Engineer: The target is a Fic family protein, with this sequence: MPRFVDDGRFFKVVLWNMNFDTPQDTPQVEIVLEALGESEMSLVELMGKIGLTDRKNFRDLYLKPSLSSGLIEMTIPDKPTSRNQRYRAAR

The starting minibinder is: SYNYLIYEYDKKEDKLYIYPAIKGNEERPSSAIEVEANFARRILRRVIERALEYFEFMKKDQPEKTEKEIKGLRKFAKKYGIEIPQ

Predicted structure:
């Protein structure tokens, strides 16, 4: 069951791993989806919008889970390492 | 293993921290993800929307507790200018 705490400075929302039969989103995947919206972005653009500088961390914790979940997709799926690769929310 | 996901919004700095936690240890780690102001509010909106969806789903089972939580979340969102679709 979600809970929240609101004090003078901080507001916290605590989500349990067992809600709604569908633990589909990690916080990292939600961040990627929000950053993309209806746009498509390169790796560099997406990292910049999220505010991350560690490329490996971004790939392992954000990009790969988002792709594996099927919630985002590559625009050039047959060339995963393409320097022209962009990402968008899956339709 | 059992994990919590904590979204901690700093009202003063307009920043959001996101981190996993376990039962019994919910302190913010140094590895928490820090999110900039415009993304912080957008993520917080989505998190509040999901919590509201959960409480609406649970309303028939725990109507009084759930209604209190719904009112609290909507009041917070309104106070801080976070638009929640009806």
């Amino acid at each position: 069951m979600p809970r929240f705490v609101d004090d003078g400075r901080f507001f916290k929302v605590v989500l349990w791993n067992m809600n709604f039969d569908t633990p589909q989103d990690t916080p990292q995947v939600e961040i990627v989806l929000e950053a993309l919206g209806e746009s498509e972005m390169s790796l560099v653009e997406l990292m910049g919008k999220i505010g991350l500088t560690d490329r490996k961390n971004f790939r392992d914790l954000y990009l790969k889970p988002s792709l594996s979940s099927g919630l985002i997709e590559m625009t050039i799926p047959d060339k995963p390492t393409s320097r022209n690769q962009r990402y968008r929310a899956a339709r | 293993s059992y994990n919590y996901l904590i979204y901690e919004y700093d009202k003063k700095e307009d920043k959001l921290y996101i981190y996993p936690a376990i039962k019994g240890n919910e302190e913010r780690p140094s590895s928490a993800i820090e999110v900039e102001a415009n993304f912080a509010r957008r993520i917080l909106r989505r998190v509040i929307e999901r919590a509201l969806e959960y409480f609406e789903f649970m309303k028939k089972d725990q109507p009084e507790k759930t209604e209190k939580e719904i009112k609290g979340l909507r009041k917070f969102a309104k106070k801080y200018g976070i638009e929640i679709p009806q």

Analyst: Every structure and binding outcome discussed here is a computational prediction, not a measurement.

Engineer: Would the binder bind better or worse after K12Q, R42Y and Y54I?

Analyst: Neither; predicted binding is similar, so the starting design remains our reference. Q12 replaces a like-charge pairing with target R9 by a hydrogen bond. Y42 trades a salt bridge to target E34 for a hydrogen bond and reaches target I31. I54 keeps target P2 but exchanges M1 for N19. These trades may cancel.

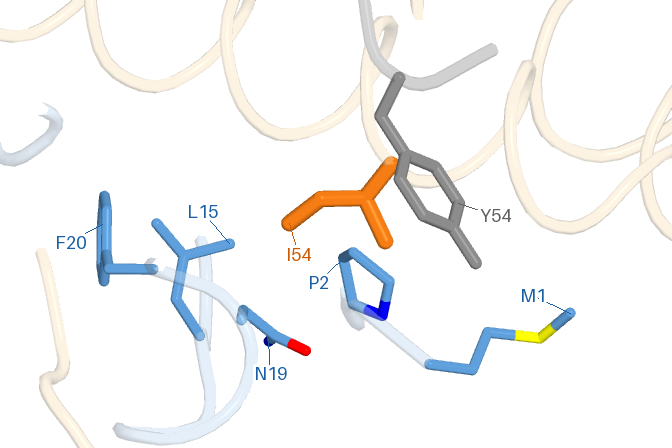
Binder edit Y54I, with the old side chain gray, the new one orange, and target M1, P2, L15, N19 and F20 blue. Only one of the repeated predictions is pictured each time, with dashes for its possible hydrogen bonds; only those that persist from model to model count as bonds in the text.

Engineer: How do L5R, Y9W and G72Y affect the bound state?

Analyst: It is predicted to be stabilised, and this mutant becomes the reference. In the binder's first strand, R5 keeps the backbone pairing with target L15 and adds a salt bridge and hydrogen bond to D25. W9 adds packing against target F11. In the second helix, Y72 covers target F4 and F11, where glycine offered almost nothing. Both charge pairing and aromatic burial could contribute.

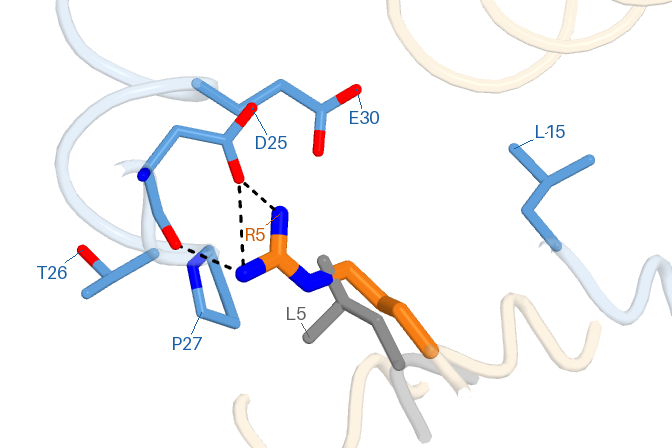
Binder edit L5R beside target L15, D25, T26, P27 and E30.

Engineer: Are K12E, V47A and M58Y harmful or helpful to the complex?

Analyst: Roughly neutral in the prediction, so they are not kept. E12 forms a salt bridge with target R9, A47 still meets target V13, and Y58 reaches target M1. However, binder W9 and Y72 lose their packing against target F11, possibly offsetting the gains.

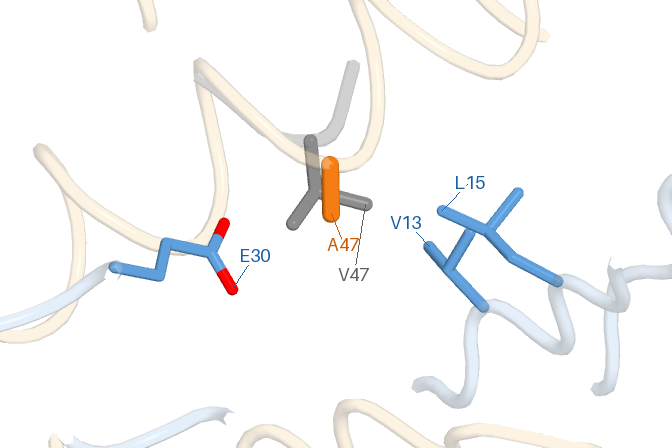
Binder edit V47A with target V13, L15 and E30.

Engineer: Where does the mutant with K12E and E26L rank?

Analyst: Level with the reference in predicted binding, so nothing carries forward. Both edits lie in loops. E12 gains the salt bridge to target R9 while L26 gives up one to target R3, plausibly an even exchange.

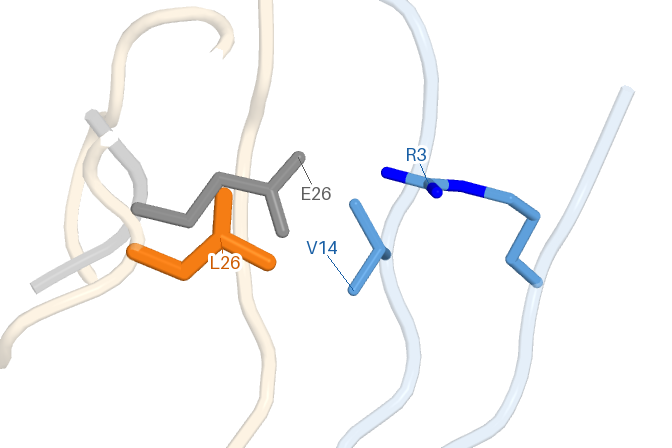
Binder edit E26L near target R3 and V14.

Engineer: Would K12E, F55Y and T66A help or hurt the interaction?

Analyst: Neither, really, as modelled, and the reference stands. E12 again pairs with target R9. In the first helix, Y55 adds a hydrogen bond to the backbone of target P2 but loses M1. Binder position 66 makes no stable contact with either side chain.

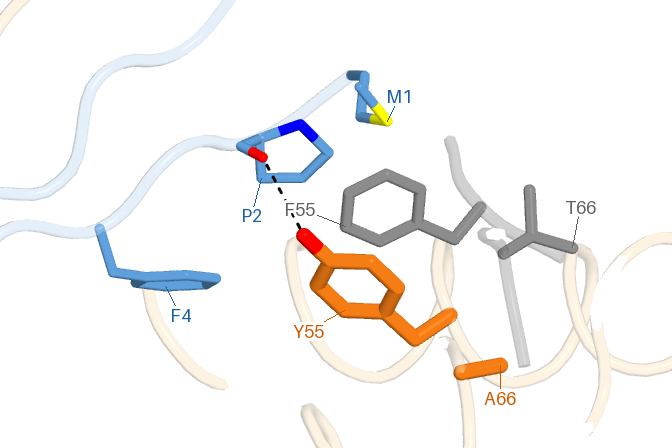
Binder edits F55Y and T66A with target M1, P2 and F4.

Engineer: With only K12E and F55Y, does the mutant bind more tightly than the reference?

Analyst: No, computed binding is essentially unchanged, and the edits are dropped. The new bonds to target R9 and P2 recur, and Y55 now retains target M1. Losses elsewhere may balance them: binder A51 leaves target F4, and binder Y72 leaves target F11.

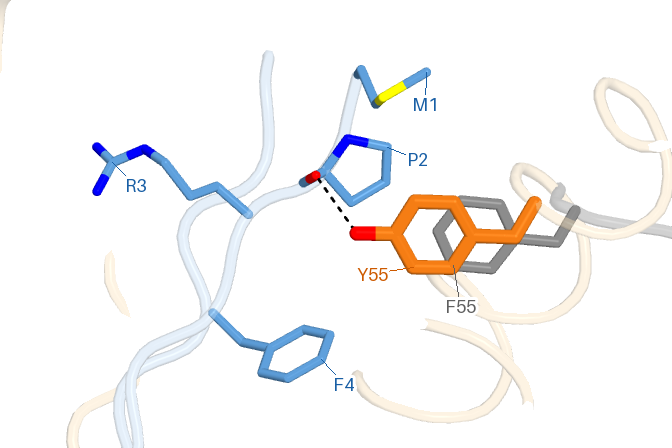
Binder edit F55Y beside target M1, P2, R3 and F4.

Engineer: Would binding be better or worse after F39L, Y54E and E69K?

Analyst: Better, by prediction, making this the reference. Loop residue L39 keeps target A35 and exchanges I31 for E34 and I50. E54 retains target P2 but loses M1, while K69 settles against target F4, perhaps through lysine's long hydrocarbon stem. Binder N3 also gains contacts with target W16, N17 and M18. No single edit can take the credit.

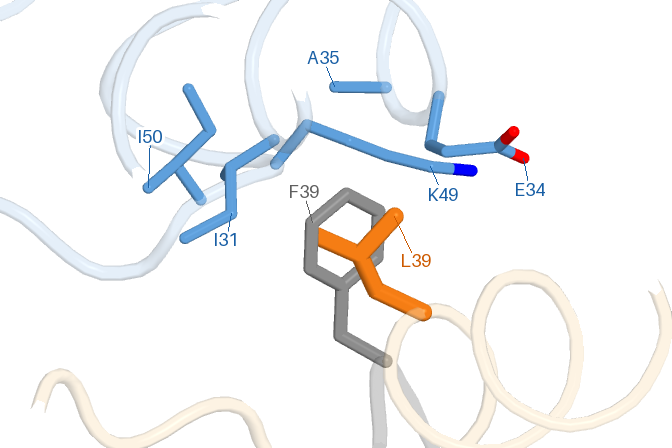
Binder edit F39L among target I31, E34, A35, K49 and I50.

Engineer: What do K12E and V47A do to the bound state?

Analyst: They are predicted to stabilise it, and both join the reference. E12 turns a likely repulsion from target R9 into a salt bridge. The smaller A47 keeps target V13 but loses L15, while binder I43 gains target I31 and binder N38 bonds to the backbone of target K49. Both edits appeared in a neutral mutant with M58Y, so their value seems to depend on the surrounding sequence.

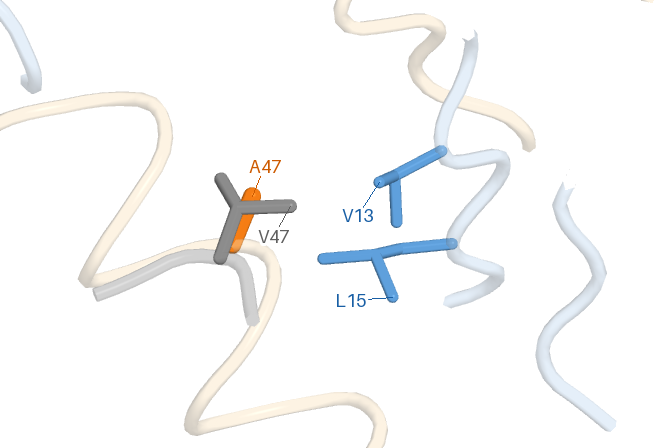
Binder edit V47A beside target V13 and L15.

Engineer: Are L44Y and F76W helpful or harmful?

Analyst: Harmful, according to the prediction, so the reference stays. Y44 replaces packing against target F11 with a hydrogen bond to its backbone and contact with V13. W76 keeps target F11 but loses D6. The larger rings may fit this hydrophobic patch less well.

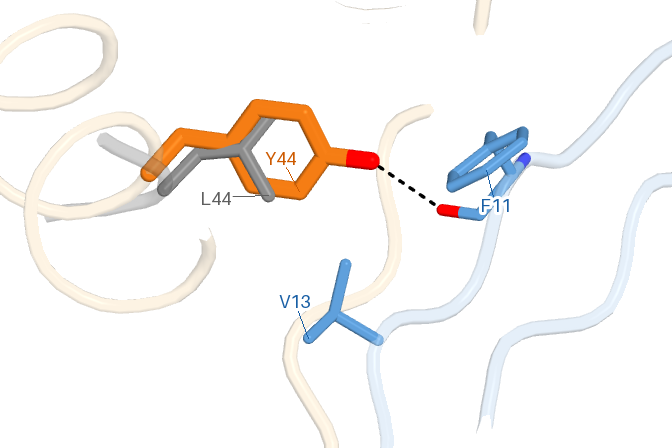
Binder edit L44Y with target F11 and V13.

Engineer: How does the mutant with R46Y and A51Y rank?

Analyst: Far below the reference in predicted binding, and it is discarded. R46 only grazes target E34, and Y46 finds no lasting partner. Y51 keeps target P2, adding L15 and a hydrogen bond to the W16 backbone. Those contacts do not explain the drop, though the added bulk might disturb the fit: binder N3, Y7 and I33 all lose packing.

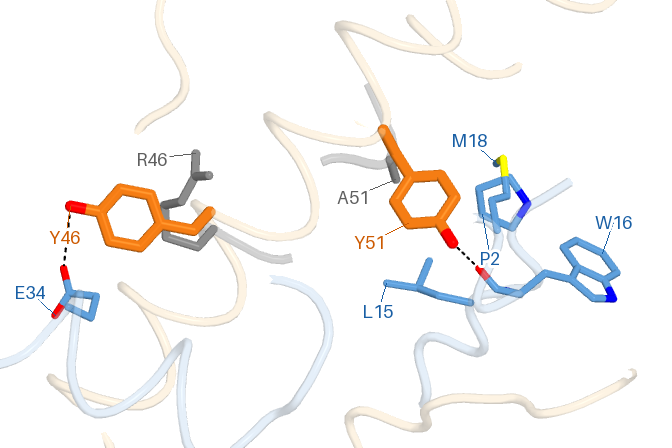
Binder edits A51Y and R46Y, with the old binder overlaid on the new pose, near target P2, L15, W16, M18 and E34.

Engineer: Would R5V, E26L and Y72G help or hurt?

Analyst: They are expected to hurt, and none is kept. V5 preserves backbone pairing with target L15 but loses F20, D25, T26 and P27. L26 forfeits the salt bridge to target R3, and G72 removes the ring lying against target F4 and D6. Any of these losses could matter.

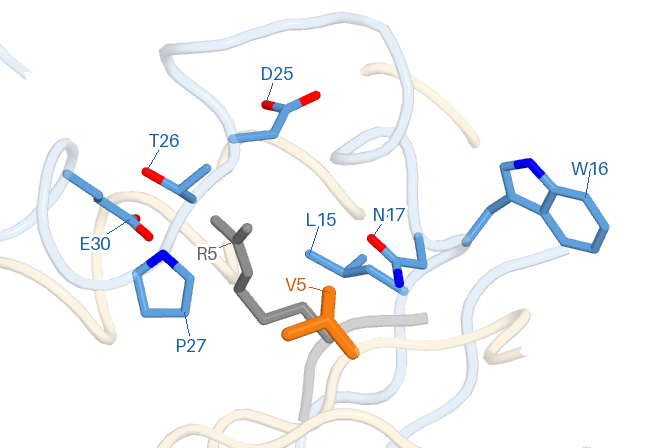
Binder edit R5V near target L15, D25, T26 and P27.

Engineer: Does the mutant with E26L and F55Y bind more tightly than the reference?

Analyst: Yes, modelled binding is tighter, and it becomes the reference. L26 trades the salt bridge to target R3 for a hydrogen bond from its own backbone to target K12. Y55 adds target M1 and the hydrogen bond to the P2 backbone, while binder R5 gains one to the backbone of target F20. Each edit appeared in neutral mutants earlier, so their combination or the changed background may matter.

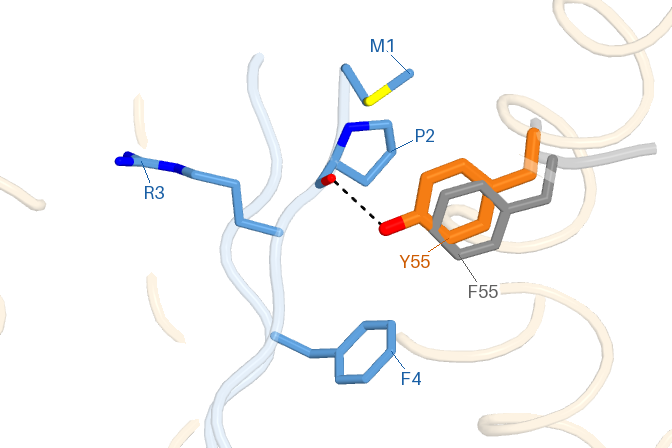
Binder edit F55Y with target M1, P2, R3 and F4.

Engineer: Is binding better or worse after R5L, L26E and Y55F?

Analyst: Worse, the prediction suggests, so the reference holds. L5 still touches target F20 and P27, but its side chain cannot form arginine's polar bonds. E26 recovers the salt bridge to target R3, while F55 loses target M1 and the bond to P2. Because the previous gain is also undone, R5L cannot be blamed alone.

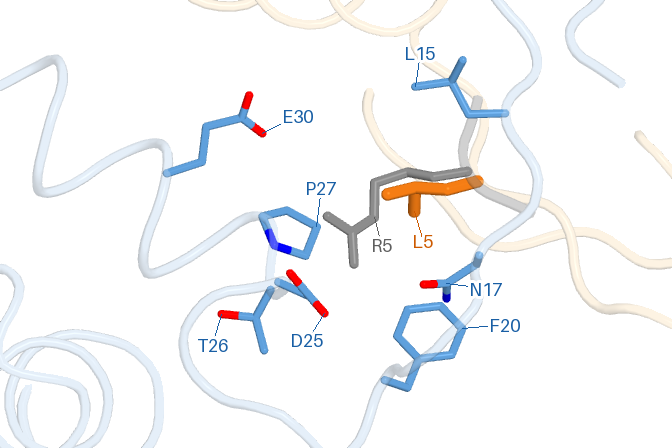
Binder edit R5L near target L15, F20, D25, T26 and P27.

Engineer: How would you characterise the impact of L39F, T66A and L73M on the bound state?

Analyst: It is strongly destabilised in the prediction, and the edits are rejected. F39 adds target E34 and K49, M73 adds target V13, and position 66 still only brushes target M1. These local changes leave the result unexplained. Elsewhere, binder N3 and R5 lose hydrogen bonds to the target backbone at N17, M18 and F20, which may signal a shifted fit.

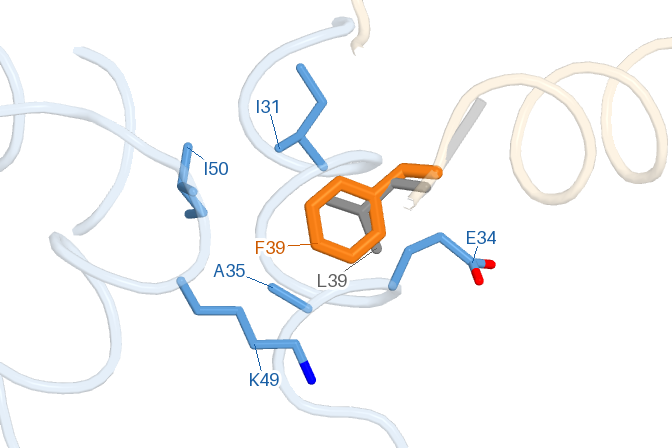
Binder edit L39F among target I31, E34, A35, K49 and I50.

Engineer: Are Y7Q, I18V and Y55F harmful or helpful to the complex?

Analyst: Very harmful, as computed, so the reference is unchanged. Q7 keeps backbone pairing with target V13 but loses packing against L15 and E30, plus the E30 hydrogen bond. V18 still meets target P27, and F55 again loses its bond to target P2. Removing the Y7 ring is a plausible cause, though it is not isolated.

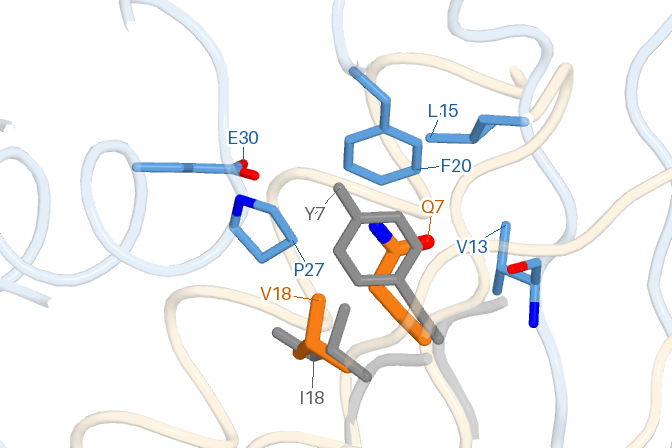
Binder edits Y7Q and I18V with target V13, L15, F20, P27 and E30.

Engineer: Where does the mutant with N3G, R5T and D10T rank?

Analyst: Far below the reference in predicted binding, so it is not kept. G3 and T5 preserve backbone pairing but lose the other contacts with target W16 and the loop after it, including the D25 salt bridge. T10 loses the salt bridge to target R9. Backbone pairing apparently cannot make up for those side chains.

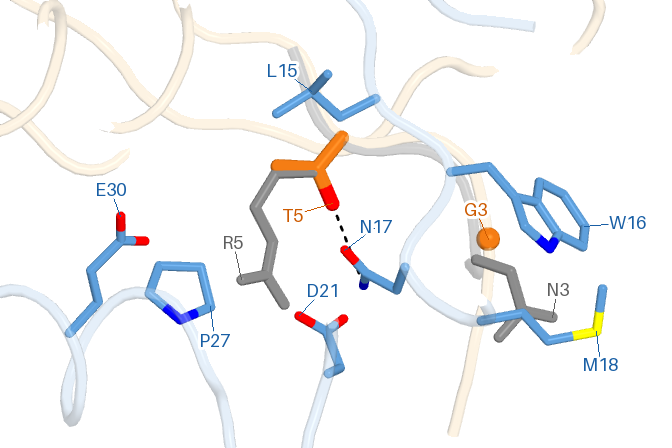
Binder edits R5T and N3G near target L15, W16, N17, M18 and P27.

Engineer: Which design is best overall?

Analyst: The one carrying L5R, Y9W, K12E, E26L, F39L, V47A, Y54E, F55Y, E69K and G72Y. It is predicted to bind far better than the start, with a confidently modelled interface. Its sequence is: SYNYRIYEWDKEEDKLYIYPAIKGNLERPSSAIEVEANLARRILRRAIERALEEYEFMKKDQPEKTEKKIKYLRKFAKKYGIEIPQ

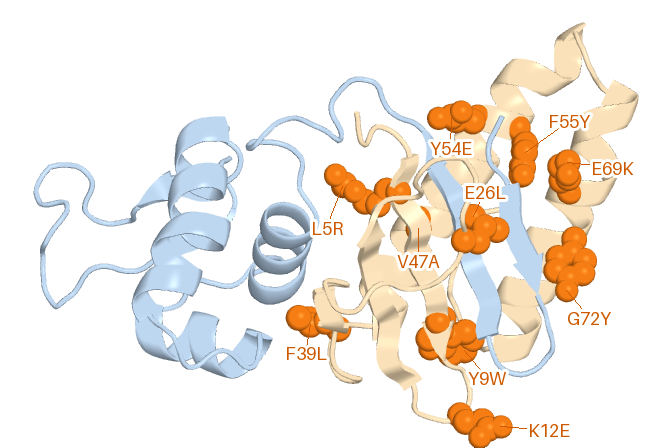
The whole final complex, with the target pale blue, the binder pale orange, and side chains that differ from the start as orange spheres.

Engineer: What does this target want from a binder?

Analyst: The predictions favor an extended segment whose backbone, at binder positions 3, 5, 7, 9 and 11, pairs with target N17, L15, V13, F11 and R9. Along it, they favor asparagine at 3 for hydrogen bonding, arginine at 5 facing target D25, tyrosine at 7 against target L15 and E30, and acidic residues at 10 and 12 beside target R9.

They also favor helices covering the target's hydrophobic M1, P2, F4 and F11, using tyrosines at binder 55 and 72 that both pack and hydrogen bond, leucines at 44 and 73, and phenylalanine at 76. Leucine at binder 39 and alanines at 47 and 51 fit the best design.

Since edits come in groups, these preferences are inferences. The predictions argue against trimming the pairing strand's side chains, or putting larger rings at binder 39, 44, 51 and 76, even where they make new contacts.